The target is a nucleoside triphosphate pyrophosphatase, with the sequence: MSKVILATTSPYRKEVFAYIGIPFVTEKSNVDESRVKRESPEKLVRALSQLKAEAVAKNHRDAIVIGMDSVGCFNHQILEKPKSREEAFQRLRSLSLKNFQFYTGVFVIDIASKKRISRIVKTEIFMRNLSDEEIKRYLNEDPEIYNYALGYDPLKYLSSTFVRRIEGSYNNFTRGIPLEEIIEILYELREDLSEFI

The starting design is an 82-residue minibinder, with the sequence: SRAVIVVDLRRGEVRVLSAEEPLPRSIDVGARLARRALRRGGASSPAFKRALFLLRYFVANLNSWARVLGLKQTYEVRLVDS

In silico complex, binder last:
């Protein structure tokens, strides 16, 4: 039976993937992400998820390796981690009453069968009106704001109330892992999830 | 309104009743996973227990996000032994 390896260190992705109920390990890919041009969110997440899966797969002979990458996109610009509290504030203020997209690329390598599967999942997010006071309050509450690719955490703090509508996968947006698609990919690779036990 | 995912342990069936089509993706995937695991290993199998847990996770999460997802229905899992 093939070992399942999640090529990420994201605690959110690890937590949500665990609900599938199959044994797995995580392994850091150590990919230099600056090598990939950041011109299109779809191309970027496809390339980075592939690079991460490939980098980890090199270390193993018989495994199913799952690489993922996620980015936010607003006004046709890929969102970067904020570098300051002021940048984080202006980011959230600009999203008030707007919609943005969250893209995740999933790339899976089944080393034994040599099968390779790529998926891109897009979620559209519609923000409610955000007052300056609400944004400031959230930024005071969350010590990790510089660590999010999206620039904020949609689950824990006052920010859990910022979204008024989601179109697409909520797991993709809220946890950075489109669990529904990963399950479909595993079934494309094997007849039953019990084959990963 | 409420849709019901009926898991028939004896017959090895999983049906979604009173649901508007198309099903939310997570419900469709979760129900198919539970059905396949139930038919292959039965109600006592570890694979089915994991699939049922995952289906319940998808249902709970979907219901908690129903408003922002614009859903007209919530979902319930019901086990029967007919």
């Amino acid at each position: 039976m093939s070992k399942v390896i999640l090529a990420t260190t994201s605690p959110y992705r690890k937590e949500v993937f665990a609900y599938i109920g199959i044994p797995f390990v995580t392994e850091k890919s150590n990919v230099d992400e600056s090598r990939v041009k950041r011109e299109s969110p779809e191309k970027l997440v496809r390339a980075l998820s592939q690079l991460k899966a490939e980098a980890v797969a090199k270390n193993h002979r018989d495994a199913i390796v799952i690489g993922m990458d996620s980015v936010g996109c607003f006004n046709h610009q890929i969102l970067e981690k904020p570098k300051s509290r002021e940048e984080a504030f202006q980011r959230l203020r600009s999203l008030s009453l707007k919609n943005f997209q969250f893209y995740t690329g999933v790339f899976v390598i089944d080393i034994a069968s040599k099968k390779r599967i790529s998926r891109i999942v897009k979620t559209e997010i519609f923000m409610r009106n955000l007052s300056d006071e609400e944004i400031k309050r959230y930024l005071n509450e969350d010590p990790e704001i510089y660590n999010y690719a999206l620039g904020y955490d949609p689950l824990k703090y006052l920010s859990s109330t910022f979204v008024r509508r989601i179109e697409g996968s909520y797991n993709n947006f809220t946890r950075g892992i489109p669990l529904e698609e990963i399950i479909e990919i595993l079934y494309e690779l094997r007849e039953d999830l019990s084959e990963f036990i | 309104s409420r849709a019901v995912i009926v898991v028939d342990l004896r017959r090895g069936e999983v049906r979604v009743l009173s649901a508007e089509e198309p099903l939310p993706r997570s419900i469709d995937v979760g129900a198919r996973l539970a059905r396949r695991a139930l038919r292959r290993g039965g109600a006592s199998s570890p694979a089915f227990k994991r699939a049922l847990f995952l289906l319940r996770y998808f249902v709970a999460n979907l219901n908690s996000w129903a408003r922002v997802l614009g859903l007209k229905q919530t979902y319930e899992v019901r086990l029967v032994d007919s």

The site is largely helical. Target residues Tyr19, Ile20, Leu179, Ile183, Tyr187 and Leu193 form a hydrophobic surface, accompanied by the acidic Glu180, Glu181, Glu184 and Asp192, and the site extends past Tyr170 to a strand running from Arg164 to Ile166. The binder's first helix presents arginines to the acidic residues, while its second lays mostly aromatic and aliphatic side chains between the target's Tyr19 and that strand. The structures and binding effects described here are credible, but all are computed rather than measured. Each variant is made from, and compared with, the best design so far, termed the incumbent.

The first variant carries N61E, in the binder's second helix, where Asn61 rests against the target's Tyr170. Predicted affinity increases, and the variant becomes the incumbent. Glu61 keeps the tyrosine contact and adds a salt bridge to the target's Arg175, although binder Phe53 loses touch with target Tyr19. The longer, charged side chain probably helps by reaching a polar partner that asparagine does not.

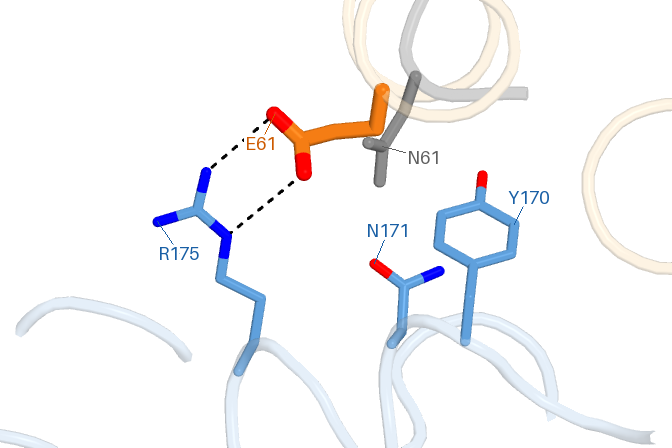
N61E beside target Tyr170, Asn171 and Arg175, with the old side chain in gray, the new one in orange and target residues in blue. Only one of the repeated predictions is pictured each time, with dashes for its possible hydrogen bonds; only those that persist from model to model count as bonds in the text.

F58V alters a second-helix residue whose ring lies against target Leu179, Glu180 and Ile183, and whose backbone hydrogen-bonds to target Tyr170. Predicted binding is far weaker, so Phe58 stays. Valine only grazes Leu179, and binder Val29 and Leu54 lose their contacts with target Glu180 and Ile183, respectively. Despite some new contacts elsewhere, the small side chain appears to leave a hydrophobic space unfilled.

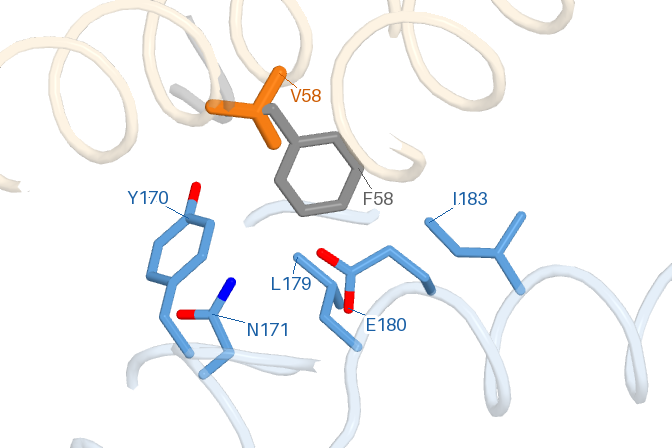
F58V among target Tyr170, Asn171, Leu179, Glu180 and Ile183.

E61T replaces the binder glutamate that touches target Tyr170 and pairs with Arg175. Predicted affinity decreases, and Glu61 is retained. Threonine still lies against Tyr170 and even hydrogen-bonds to it, but the salt bridge disappears, as does the backbone hydrogen bond from binder Phe58 to that tyrosine. A short, neutral side chain seems a poor substitute for the carboxylate.

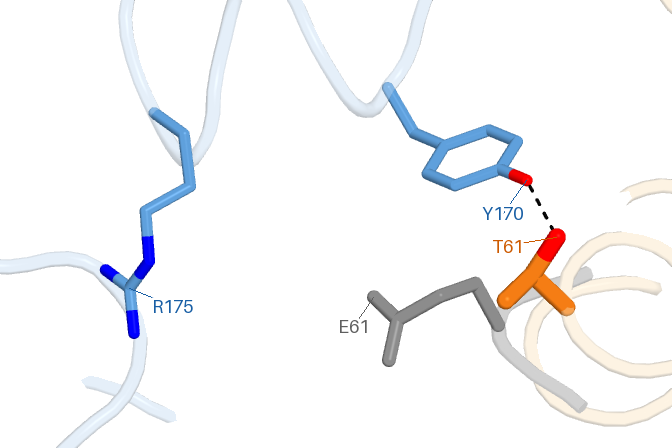
E61T with target Tyr170 and Arg175.

In the binder's first helix, R40K changes an arginine that forms a salt bridge with target Asp192. Predicted binding is essentially unchanged, and the incumbent stands. Lysine meets the same aspartate and forms the same kind of ion pair, as might be expected of another long, positively charged side chain.

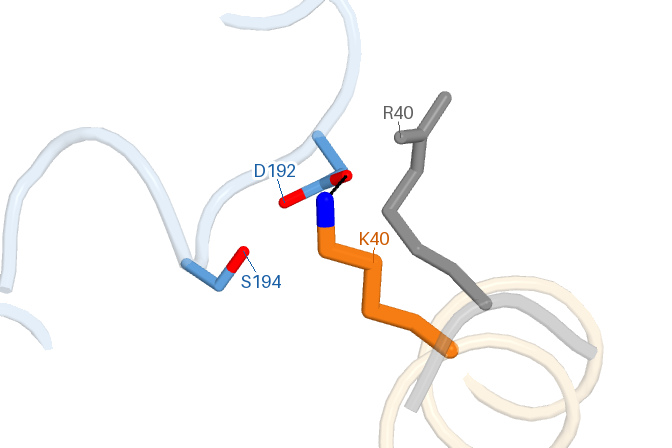
R40K near target Asp192 and Ser194.

N63I puts a hydrophobic residue in place of binder Asn63, a second-helix residue with no persistent target contact. The mutation leaves predicted affinity about where it was and is not kept. Isoleucine also fails to engage the target, so its nonpolar surface presumably has nothing there to bury against.

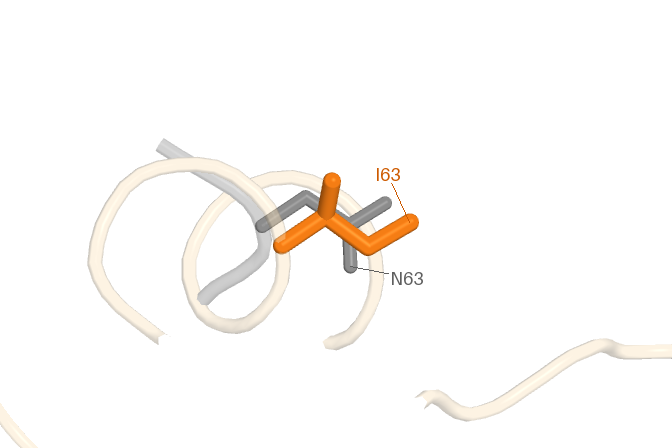
N63I, with no target residue near enough to be drawn.

R50I affects a second-helix arginine that hydrogen-bonds to the backbone of target Gly21 and lies against both Gly21 and Ile197. Predicted binding is comparable to the incumbent's, and Arg50 remains. Isoleucine keeps only the Ile197 contact, while others appear elsewhere, including one between binder Ala47 and target Ser194. Either the hydrogen bond contributes little or these adjustments offset its loss.

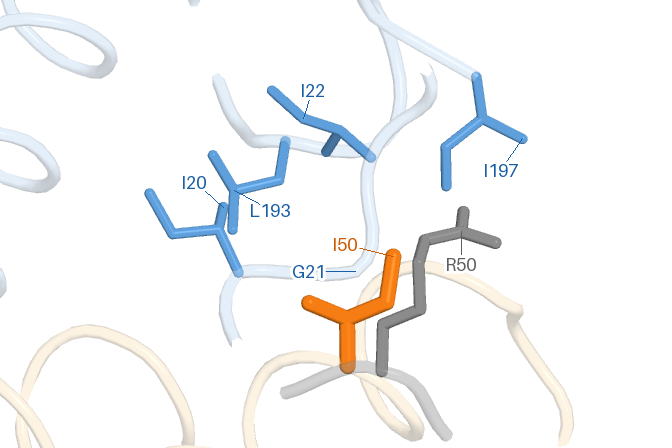
R50I with target Ile20, Gly21, Ile22, Leu193 and Ile197.

L33W enlarges a first-helix residue that sits against target Ile183, Tyr187 and Leu193. Predicted binding is stronger, and the mutation joins N61E in the incumbent. Tryptophan touches the same residues, so new partners do not account for the gain. Its broad indole ring may simply cover this hydrophobic patch more completely than leucine does.

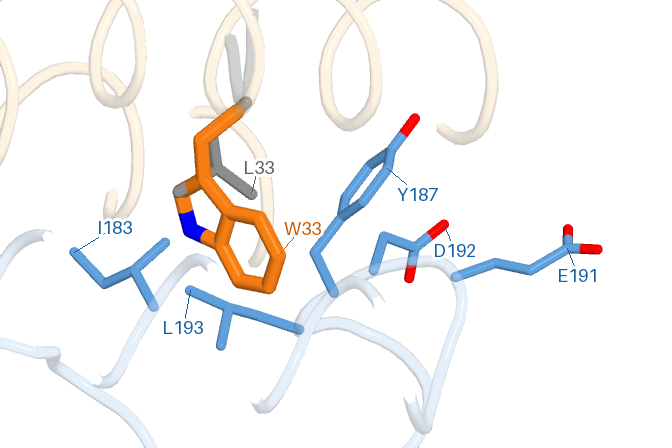
L33W beside target Ile183, Tyr187, Glu191, Asp192 and Leu193.

S64Y introduces an aromatic ring in the second helix, where binder Ser64 has no stable contact with the target. Predicted affinity increases, and Tyr64 is carried forward. The tyrosine only brushes target Leu155 and Ser160, but the interface shifts elsewhere: binder Arg25 gains a salt bridge to target Glu184, and binder Arg36 and Phe53 meet target Leu193 and Tyr19, respectively. Binder Ser26 meanwhile parts from target Tyr170. The benefit may be indirect, since the ring's own contacts hardly explain it.

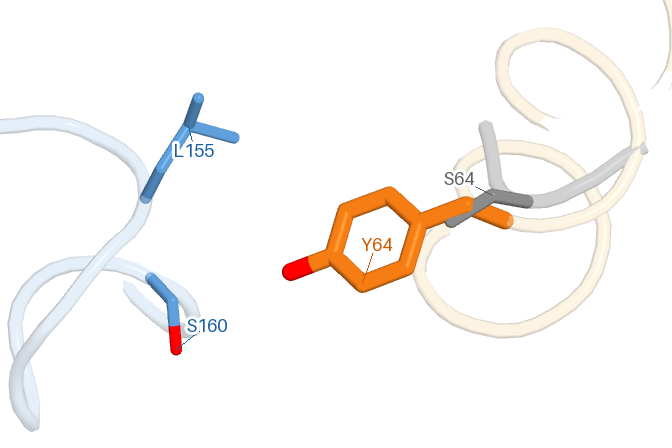
S64Y with target Leu155 and Ser160.

G41H adds a side chain to the first helix at Gly41, which makes no lasting target contact. There is no appreciable change in predicted binding, and glycine is kept. Histidine leans on target Ile197 and hydrogen-bonds to its backbone, but binder Arg36 and Arg40 lose their hydrogen bonds to target Glu191 and Ser194. The gains and losses may roughly cancel.

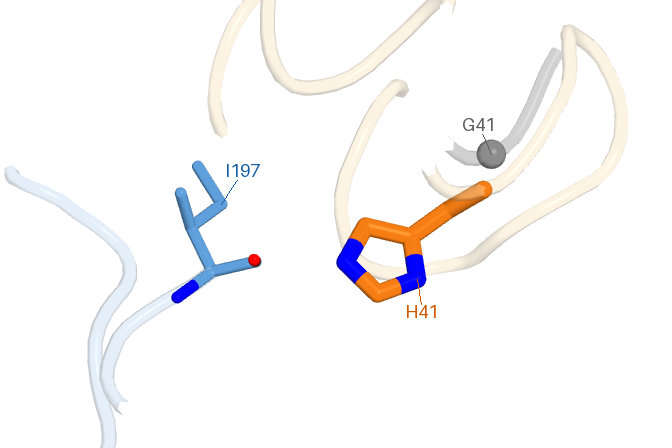
G41H next to target Ile197.

R40L removes the charge of binder Arg40, which in this incumbent touches and hydrogen-bonds to target Ser194. Predicted affinity holds about steady, leaving the incumbent in place. Leucine stays against Ser194 without the hydrogen bond. Taken with the lysine variant, this suggests that neither arginine itself nor a positive charge is essential here.

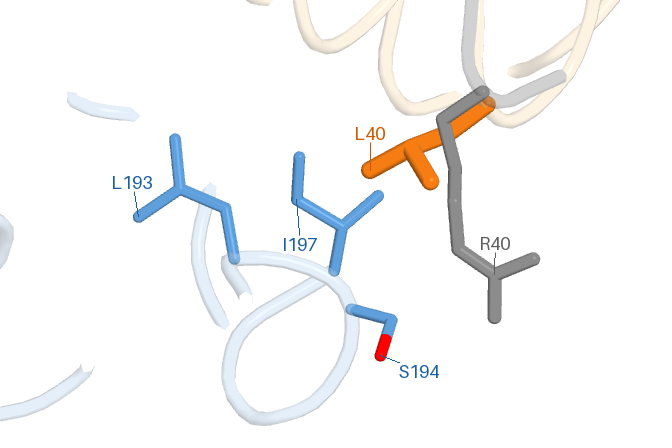
R40L near target Leu193, Ser194 and Ile197.

E61N restores the binder's starting residue at a position where glutamate now touches target Tyr170 and Asn171, hydrogen-bonding to both the side chain and the backbone of the latter. Predicted binding is weaker, so Glu61 stays. Asparagine retains only the Tyr170 contact, and the salt bridge from binder Arg25 to target Glu184 is also lost. Glutamate is thus preferred whether its modelled partner is Arg175 or Asn171, which points to the reach of its carboxylate into this polar region more than to one particular ion pair.

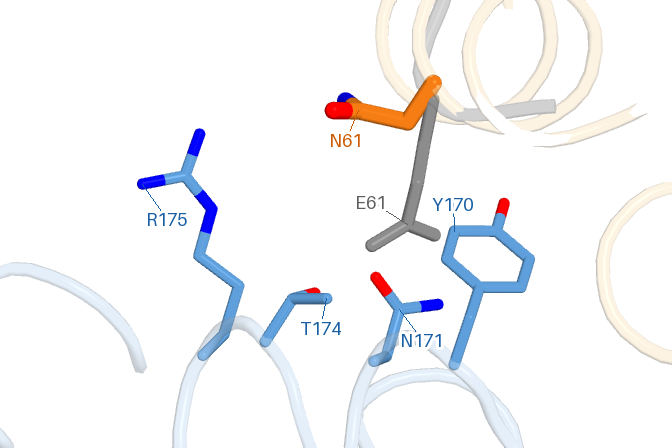
E61N among target Tyr170, Asn171, Thr174 and Arg175.

W33M substitutes a flexible chain for the binder's indole, which at this stage lies against target Ile183, Leu193 and Ile197. Predicted affinity is much the same, and Trp33 is retained. Methionine gives up those contacts and settles against target Tyr187. The contacts do not readily explain this tolerance, but it argues against ring size as the whole reason for tryptophan's advantage over leucine; a long, adaptable hydrophobic chain may serve in a different way.

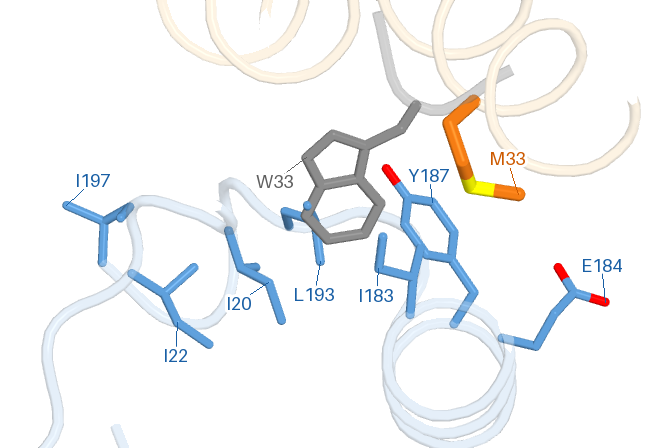
W33M with surrounding target residues, including Ile183, Tyr187, Leu193 and Ile197.

L54V shortens a second-helix residue that touches target Tyr19 and Ile183. Predicted binding is stronger, and this variant becomes the incumbent. Valine keeps Tyr19 but no longer reaches Ile183. Elsewhere, binder Trp33 gains a contact with target Ile20, and binder Ser26 and Arg40 gain contacts with target Glu180 and Asp192, while some interactions of the first-helix arginines lapse. The smaller residue may let its neighbours seat more favorably, although its own contacts do not explain the gain.

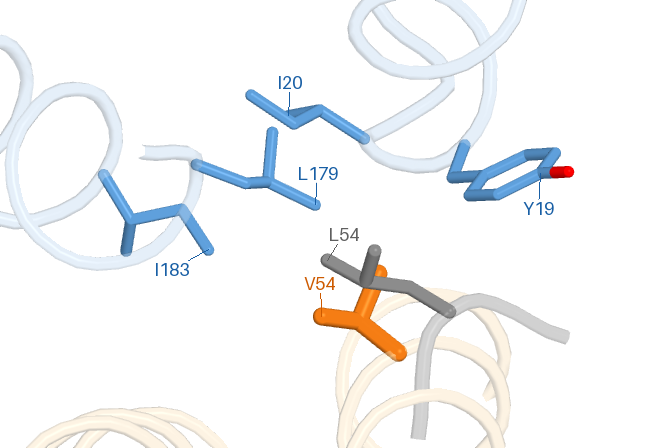
L54V beside target Tyr19, Ile20, Leu179 and Ile183.

G41H is now tested in the Val54 background, where binder Gly41 still has no regular partner on the target. Predicted affinity scarcely moves, and the mutation is not adopted. This time histidine hydrogen-bonds to target Asp192 and Ser194, while binder Ala47 loses its contact with Ser194. In both backgrounds, added polar contacts at this position appear to bring little net benefit.

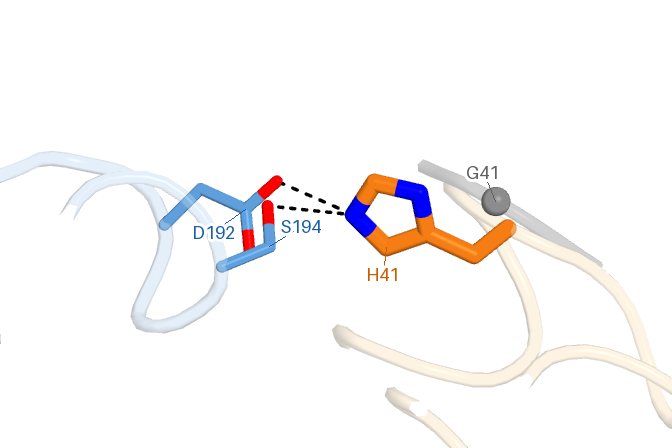
G41H with target Asp192 and Ser194.

L62H places a polar ring in the second helix, where binder Leu62 rests on target Tyr170. Predicted binding is about equal to the incumbent's, and leucine stays. Histidine lies against the same tyrosine, suggesting that this contact does not strictly require an aliphatic side chain.

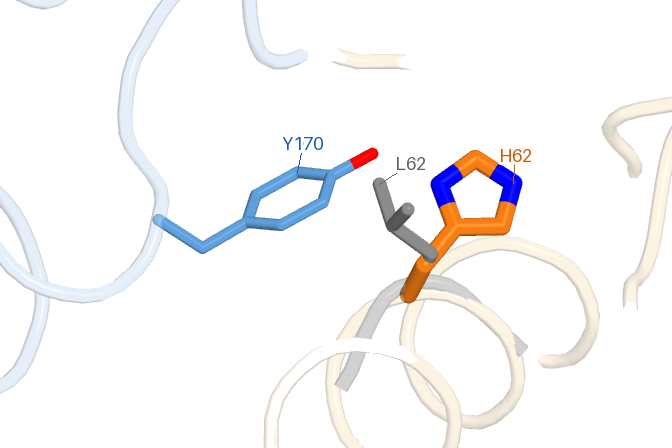
L62H next to target Tyr170.

The best design of the series combines L33W, L54V, N61E and S64Y. Its predicted binding is far stronger than that of the starting design, and its interface is modelled with confidence. Its sequence is: SRAVIVVDLRRGEVRVLSAEEPLPRSIDVGARWARRALRRGGASSPAFKRALFVLRYFVAELNYWARVLGLKQTYEVRLVDS

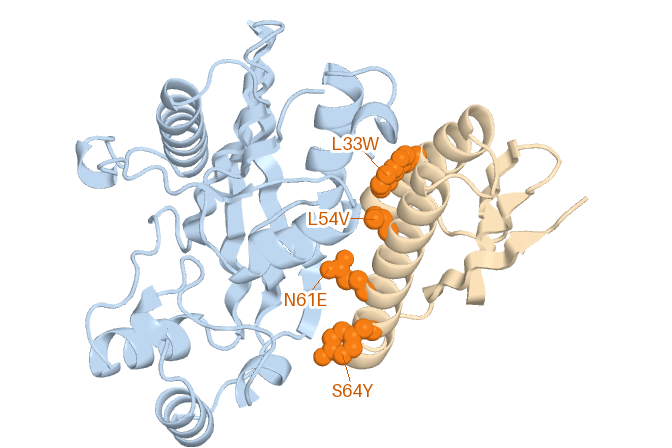
The whole final complex, with the target in pale blue, the binder in pale orange and the side chains that differ from the start as orange spheres.

Against this target, the predictions favor a well-fitted hydrophobic core. The clearest preference is for a large nonpolar side chain at binder position 58, where phenylalanine covers target Leu179, Glu180 and Ile183. Position 33 favors tryptophan over leucine against target Ile183 and Leu193, with methionine a comparable alternative to tryptophan. Bulk is not uniformly helpful, since position 54, beside target Tyr19, does better with valine than with leucine. Outside the core, the predictions favor glutamate at position 61, within reach of target Asn171 and Arg175, and tyrosine over serine at position 64, although that ring has no steady target contact in the final model.

The final model also pairs binder Arg25 and Arg32 with the target's acidic helix around Glu184, and sets binder Trp65 and Leu69 against the target strand at Ile166, though no variant tests these residues. Binder positions 40, 41, 50, 62 and 63 tolerate the substitutions tried without a predicted gain. What the predictions disfavor is shrinking Phe58 to valine or exchanging Glu61 for a shorter, neutral residue, and they caution against treating an extra hydrogen bond as sufficient evidence of a better design.